Target, an O-methyltransferase domain-containing protein from Aspergillaceae: MDSICSPLFTLLLNIGGGLGHDLIGLKRKFPNLPGRLVLEDLPDIIEYTKESIEDSIEVVGYNIFTEQPLKGAKAYYLRTMLYDWPDKQSLLALVRVREAMANDSVLLINKNTLPKVGASSFSVSLDINMINIFAALERTEKQWVDLLERAGFRVVKIWRADYNDVGSNALFEAVACQL

Starting binder, a nanobody (VHH): EVQLVESGGGLVQPGGSLRLSCAASGRTSSIKGMAWYRQAPGKGRELVAGIFLSGDTFYADSVKGRFTISRDNAKNTLYLQMNSLRPEDTAVYYCVAAENLGLLGLLHGLLDEAYWGQGTLVTVSS

Co-folded model of the target and the binder:
């Protein structure tokens, strides 16, 4: 094996991935993916996830507001982590991702709606003014593109799962704009 | 646009070797990854091996240890060295290049934005 001294590249880095459901689903659908699948979250979350997640998925404790330790991953993936954050914190986190990317890296942001069951039960128990405040904080597709551009990215494609609900479920694919 | 021209296919006995070449021309500076796909008679196209702009490589399980992908950036040429060939390697081999060859292209086969060559036939038979 002439590749023993060559480290495997990171295929996908799931930042803020929690219990790893997205990576587990990806591995189940595509069991022969090349490279490494890595899950990042706060150390306490990773300690919990480590006990239940399959060995083929690496776990790393990481605070997104600090320098990203995994450089040059082919994809940096976030699902809804920035959903409830103000623009200032979101920009800082996105800048940390951009700083870690290589020429062949992409950023993937998965924007999902709330779970049907959980959202329904939760809405009934909340004051209507609080519901309106949270809804006003949700970013539109245009606001997501604007945020990404301000962080130094260019959106190259928006993948939509639902024809009837523009901006409700979308995957943003972006590349770094080199200054 | 990018144009891809494959060469090096042919008839070879089991256990033999072939080296495929793919010359890329046109707007090649935007290419982030290249790959070889193959299509055996009566089957769909399948990924054989790929190489990212960084030089990172990957291989289908069926060819690991036998095939080696490489790229000469000065010549804009992609190579596939195929050793220990088996009859099941018989297929048309396609060179593929993508501007945004990332996780989505590899995972979903969404190569609509990829450039494909016309293919070169490899036949492994006694």
């Amino acid at each position: 094996m002439d590749s023993i001294c060559s480290p495997l590249f990171t295929l996908l880095l799931n930042i803020g991935g929690g219990l790893g459901h997205d990576l587990i689903g990806l591995k189940r659908k595509f069991p022969n993916l090349p490279g490494r699948l890595v899950l990042e979250d706060l150390p306490d979350i990773i300690e919990y996830t480590k006990e239940s997640i399959e060995d083929s998925i690496e776990v790393v404790g990481y605070n997104i507001f600090t320098e990203q330790p995994l450089k040059g991953a082919k994809a940096y993936y976030l699902r809804t982590m920035l959903y409830d954050w103000p623009d200032k914190q979101s920009l800082l986190a996105l800048v940390r991702v951009r700083e870690a990317m290589a020429n062949d890296s992409v950023l993937l942001i998965n924007k999902n709606t709330l779970p049907k069951v959980g959202a329904s039960s939760f809405s009934v128990s909340l004051d209507i003014n609080m519901i309106n405040i949270f809804a006003a904080l949700e970013r539109t597709e245009k606001q997501w593109v604007d945020l990404l551009e301000r962080a130094g990215f260019r959106v190259v494609k928006i993948w939509r799962a639902d024809y009837n609900d523009v901006g409700s479920n979308a995957l943003f694919e972006a590349v770094a704009c080199q200054l | 646009e990018v144009q891809l021209v494959e060469s090096g296919g042919g008839l070879v006995q089991p256990g033999g070797s072939l080296r495929l070449s793919c010359a890329a021309s046109g707007r090649t500076s935007s290419i982030k990854g290249m790959a070889w796909y193959r299509q055996a008679p009566g089957k769909g196209r399948e990924l054989v091996a790929g190489i990212f702009l960084s030089g990172d490589t990957f291989y289908a399980d069926s060819v690991k240890g036998r095939f080696t992908i490489s790229r000469d950036n000065a010549k804009n040429t992609l190579y596939l060295q195929m050793n220990s060939l088996r009859p099941e390697d018989t297929a048309v081999y396609y060179c593929v290049a993508a501007e945004n060859l990332g996780l989505l292209g590899l995972l979903h086969g969404l190569l609509d934005e990829a450039y494909w060559g016309q293919g070169t036939l490899v036949t492994v038979s006694s």

The site combined hydrophobic loop residues with charged groups. In the binder's CDR2, F52, S54, D56 and F58 gathered around target F9, P34, K74 and D104. CDR1 reached target N103, while CDR3 met target L11, F30, L33 and K157. Numbering is sequential along each chain, with no antibody scheme applied. All structures and binding effects here were computed, and none was measured.

Round 1 combined L53G and N100L. Binder L53 had grazed target N103 and D104, and N100 had grazed target V156 and E173. Predicted affinity was essentially unchanged, so the start remained the running best. Both new residues stayed at the margins, G53 by target D104 and L100 by V156 and E173, which probably left little to gain or lose.

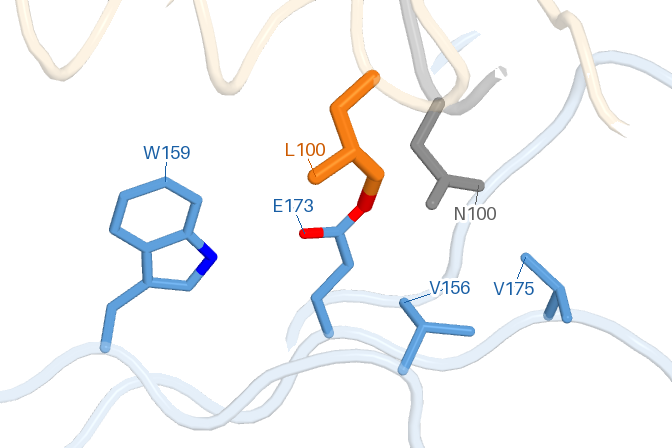
N100L near target V156, W159, E173 and V175, with the old side chain gray, the new one orange and target residues blue. Throughout, dashed lines are the polar contacts of just the one model drawn; a bond that most other predictions lack is treated as absent in the text.

Round 2 paired L53G with H108G, removing the same leucine and a CDR3 histidine that had rested on target F30. The pair was predicted to stabilize the complex and became the running best. G108 only brushed target F30 and L33, while binder L103 and L107 lost their packing on target L11 and L33, respectively. These contacts did not explain the gain.

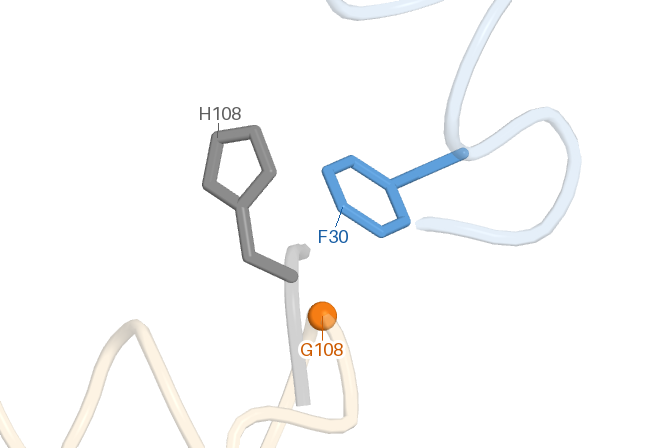
H108G beside target F30, with the old binder overlaid on the new pose.

Round 3 tried D56W and N100F. D56 had lain against target F9 and formed a salt bridge with K74, and N100 by now leaned on target E173. The mutations were expected to reduce affinity sharply. No reliable pose emerged, though the lost charge pair and the bulk of two aromatic side chains were plausible causes.

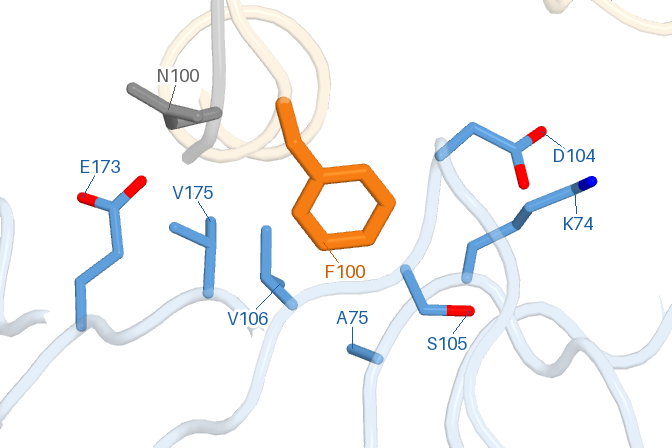
N100F overlaid on the earlier pose, near target V106, E173 and V175.

Round 4 changed the same salt-bridging aspartate and the same asparagine, through D56L and N100D. This variant was predicted to destabilize the complex greatly and could not be placed with confidence. Leucine could not pair with target K74, and the new aspartate may have been repelled by target E173.

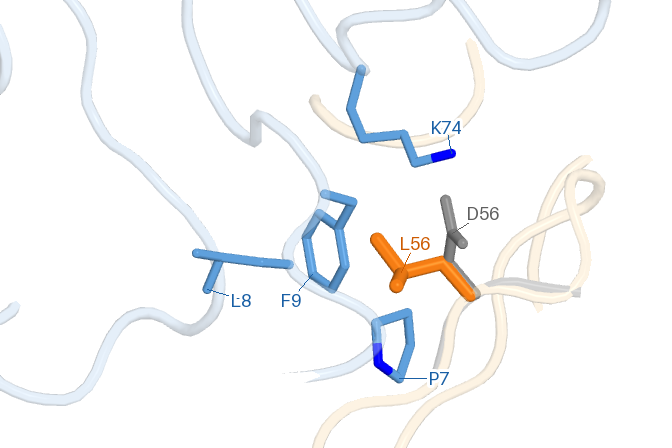
D56L overlaid on the earlier pose, near target P7, L8, F9 and K74.

Round 5 introduced K32R and G108L. K32 had hydrogen-bonded to the backbone of target N103, and G108 had skimmed target F30 and L33. Expected to enhance affinity substantially, both mutations joined L53G in the running best. The pose shifted, with binder L108 settling on target F30 and L33 and R32 lying loosely by target D104, S105, V106 and V175. Binder N100 also gained packing on target K157, as did L110 on W159. Leucine likely suited the hydrophobic patch, although its share could not be separated from the arginine's.

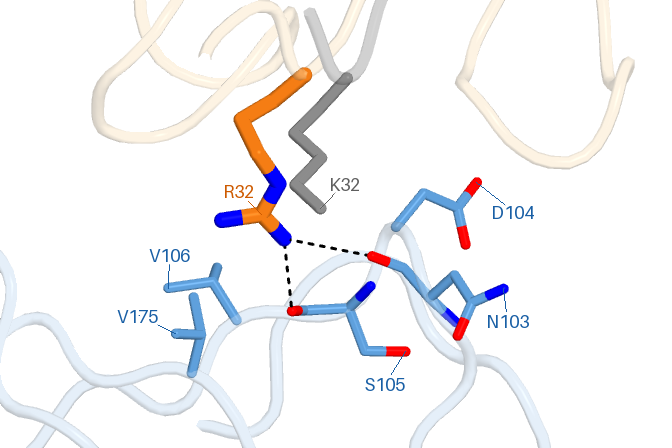
K32R near target N103, D104, S105, V106 and V175.

Round 6 made R32E and F52I. R32 had sat near target D104, and the F52 ring had lain against target F9 and K74. The pair was predicted to destabilize the complex severely, and no dependable pose was found. An acid near target D104 may have been unfavorable, and isoleucine may have been a poor substitute for a flat ring.

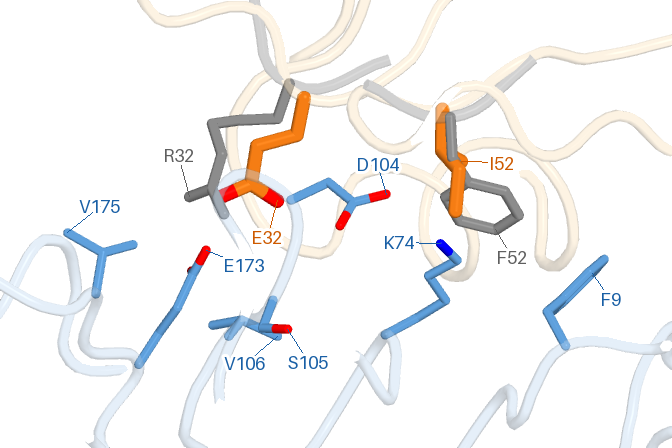
F52I and R32E overlaid on the earlier pose, near target F9, K74, D104 and E173.

Round 7 tested N100G and L107G. N100 had pressed against target K157 and E173, and L107 against target L11 and P34. The changes were expected to reduce affinity greatly. In a shifted pose, G100 only grazed target E173, and G107 target K29 and F30. Binder L101 lost its packing on target E173, and binder L108 traded target L33 for L26. Two glycines probably cost CDR3 both contact surface and rigidity.

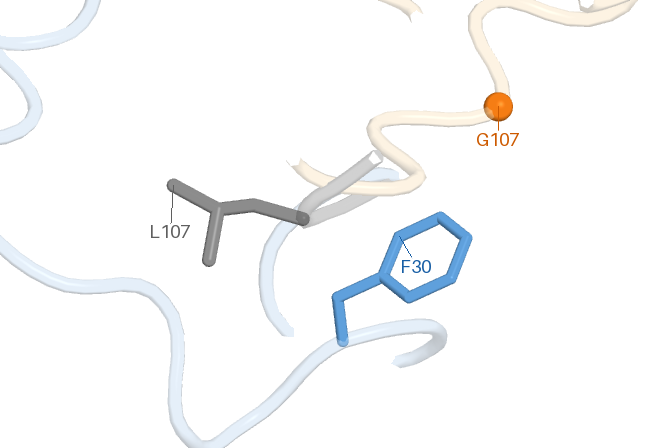
L107G beside target F30, with the old binder overlaid on the new pose.

Round 8 brought D56V and L104F, replacing the partner of target K74 and a leucine that had rested on target L11. Together they were predicted to destabilize the complex strongly, leaving the binder's placement uncertain. The missing salt bridge was again a possible cause, as was crowding by the larger ring.

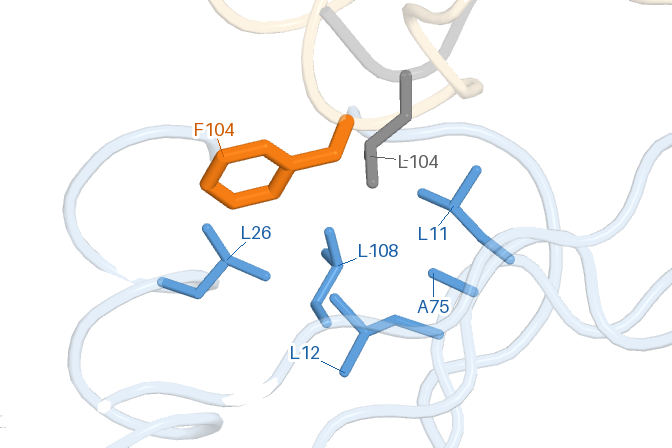
L104F overlaid on the earlier pose, among target L11, L12, L26, A75 and L108.

Round 9 combined N100G with E113F. Both old residues had contacted target K157, E113 through a salt bridge while also lying on target W159. The variant was expected to reduce affinity. F113 still packed against both target residues, but G100 kept only a faint contact with target E173. The ring apparently did not make up for the lost charge pair and asparagine.

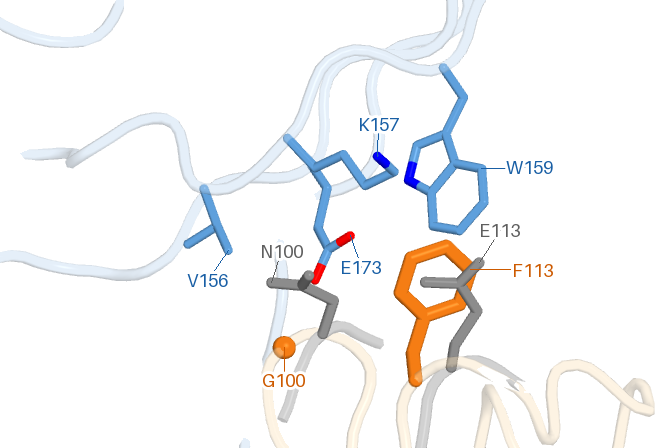
N100G and E113F near target V156, K157, W159 and E173.

Round 10 put L107G with E113F, altering the leucine on target L11 and P34 and the glutamate paired with target K157. This was predicted to destabilize the complex markedly. The binder moved, leaving G107 just touching target F30 and F113 without a steady partner. Binder L101 slid from target L108 and W159 to A75 and V106, binder L103 reached target L171, and N100 left target K157. As in round 7, the shift suggested that L107 helped to seat the loop.

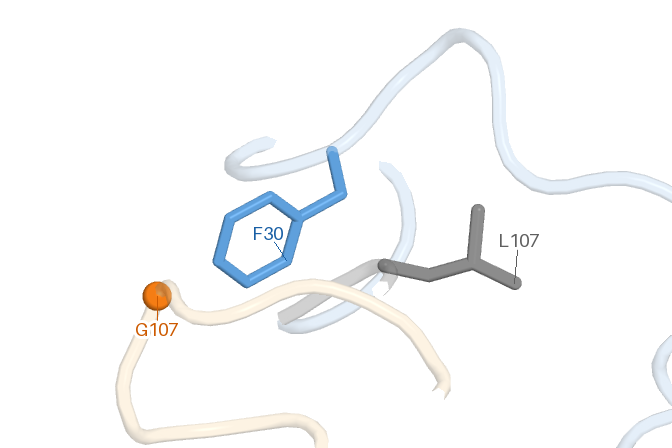
L107G and target F30, with the old binder superimposed on the new pose.

Round 11 tried F52I and G53T. F52 had covered target F9 and K74, while G53 had scarcely met target D104. The pair was expected to reduce affinity steeply and gave no trustworthy pose. Loss of the ring was the factor shared with round 6, though a branched threonine might also have strained CDR2.

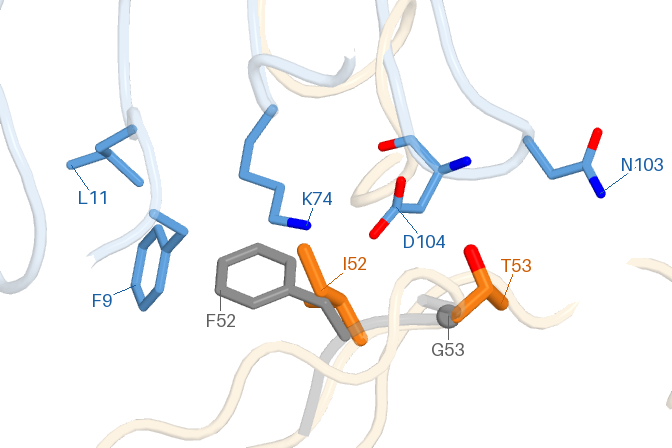
F52I and G53T overlaid on the earlier pose, near target F9, K74, N103 and D104.

Round 12 made R32I and D56Q. R32 had made only light contacts, and D56 had paired with target K74 while lying near the like-charged target D104. The mutations were predicted to destabilize the complex. I32 brushed target N103, D104 and V106, and Q56 hydrogen-bonded to target K74. That polar link may explain why the loss was smaller than in variants with a hydrophobic residue at 56, although the accompanying mutations differed.

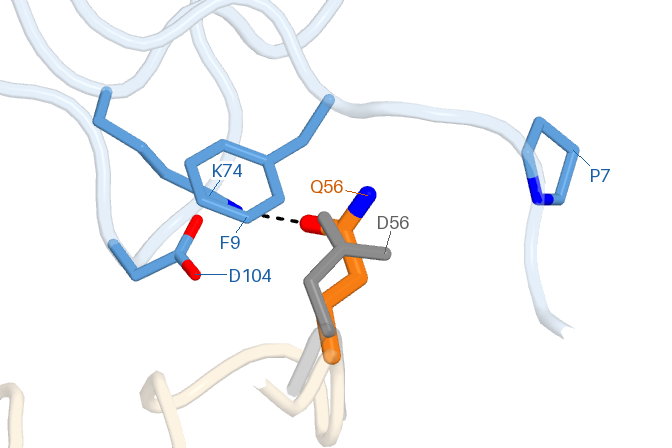
D56Q near target P7, F9, K74 and D104.

Round 13 joined N100G to G105L. N100 had lain against target K157 and E173, whereas G105 had no lasting target contact. This combination was expected to reduce affinity. Binder L105 reached target W159, but G100 merely skimmed target V106 and E173. The added packing seemingly did not offset the missing side chain at 100.

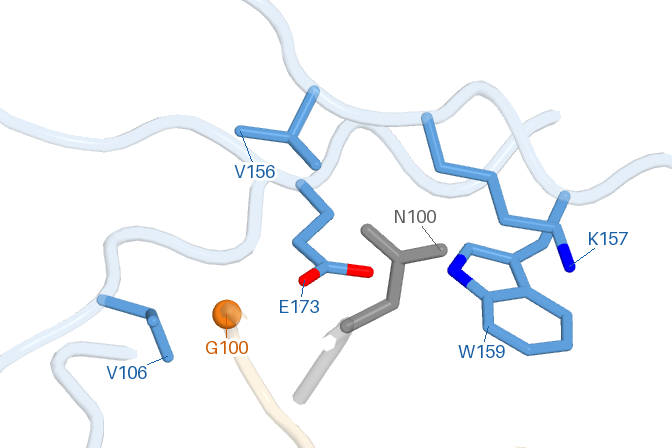
N100G near target V106, V156, K157, W159 and E173.

Round 14 tested L101D and L107I. L101 had nestled against target L108, W159 and E173, with its backbone hydrogen-bonded to E173, and L107 had lain on target L11 and P34. The variant was predicted to destabilize the complex greatly. I107 kept both partners, but D101 hardly reached target E173. As the pose shifted, binder N100, L104 and L108 lost their packing on target K157, L11 and L33, respectively. An acid in a largely hydrophobic spot beside a glutamate was the likelier cause.

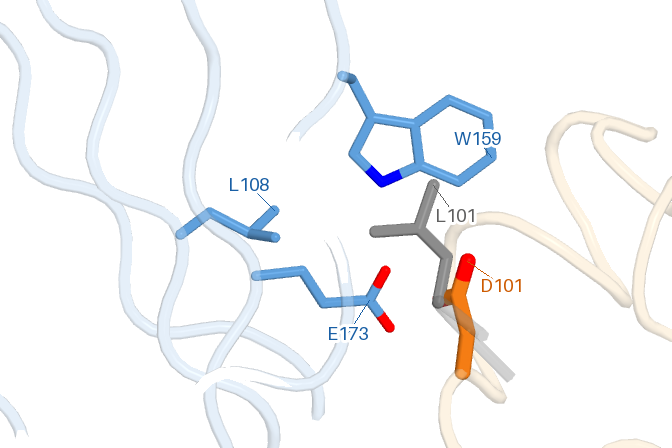
L101D near target L108, W159 and E173.

Round 15 introduced S54K and L101R. S54 had hydrogen-bonded to target K74 and D104, and L101 had occupied the spot by target L108 and W159. These changes were expected to reduce affinity drastically, and no credible pose resulted. Lysine was probably too long for the serine's hydrogen bonds, and arginine, like aspartate, may have been too polar for position 101.

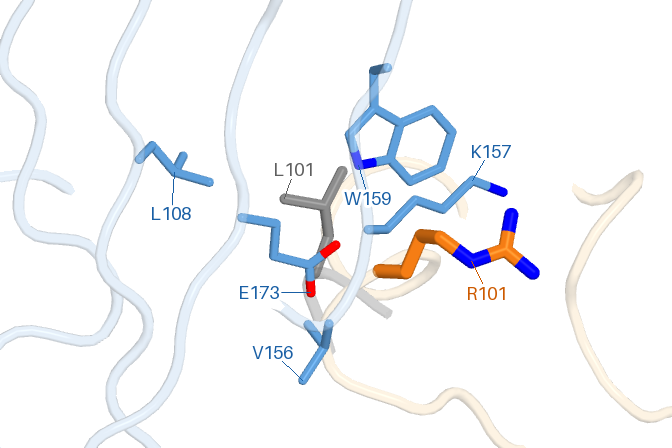
L101R overlaid on the earlier pose, near target L108, K157, W159 and E173.

Round 16 paired D56L with L104V, at the salt bridge to target K74 and the contact with target L11. They were predicted to destabilize the complex severely. Like every variant with a hydrophobic residue at 56, this one lacked a reliable pose. The shorter valine may also have fallen short of target L11.

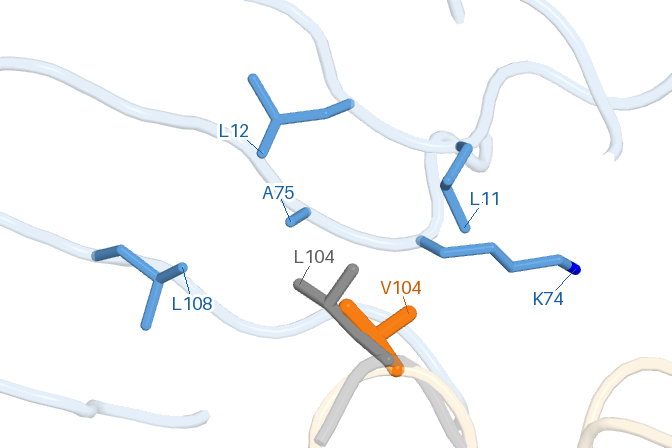
L104V overlaid on the earlier pose, near target L11, L12, A75 and L108.

Round 17 combined F58V and N100H. F58 had rested on target F9 and P34, and N100 on target K157 and E173. The pair was expected to enhance affinity and became the running best. V58 kept both partners, while H100 spread across target V156, K157, W159 and E173. A compact polar ring plausibly suited this mix of charged and hydrophobic groups, though neither mutation was tested alone.

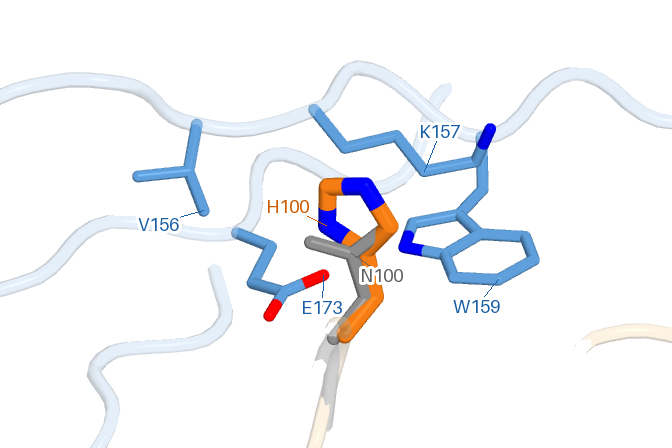
N100H near target V156, K157, W159 and E173.

The best design overall came from round 17 and carried K32R, L53G, F58V, N100H and H108L: EVQLVESGGGLVQPGGSLRLSCAASGRTSSIRGMAWYRQAPGKGRELVAGIFGSGDTVYADSVKGRFTISRDNAKNTLYLQMNSLRPEDTAVYYCVAAEHLGLLGLLLGLLDEAYWGQGTLVTVSS

Relative to the start, these mutations were predicted to stabilize the complex greatly, with moderate confidence in the modelled interface.

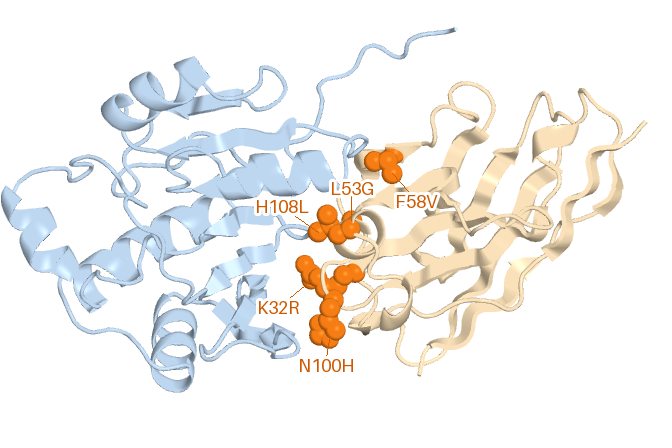
The whole final complex, with the target pale blue, the binder pale orange and side chains that differ from the start as orange spheres.

Against this target, the predictions favored a CDR2 with aromatic F52 on target F9 and K74, small polar S54 bonded to target K74 and D104, and acidic D56 paired with that lysine. Glycine sufficed at binder position 53 and valine at 58. In CDR1, the preferred R32 ended up hydrogen-bonded to the backbone of target S105.

In CDR3, the predictions favored leucines on the hydrophobic surface: binder L101 on target V106, L108 and W159, binder L104 on L11, L107 on P34, L108 on F30 and L33, and L110 on W159. The best design also placed H100 against target K157 and E173 and kept E113, which finally rested on target W159 without its earlier salt bridge. Since mutations came in pairs, the changes to avoid were inferred from variants that fared worse in the models: a hydrophobic residue at 56, a charge at 101, glycine at 100 or 107, isoleucine at 52 and phenylalanine at 113.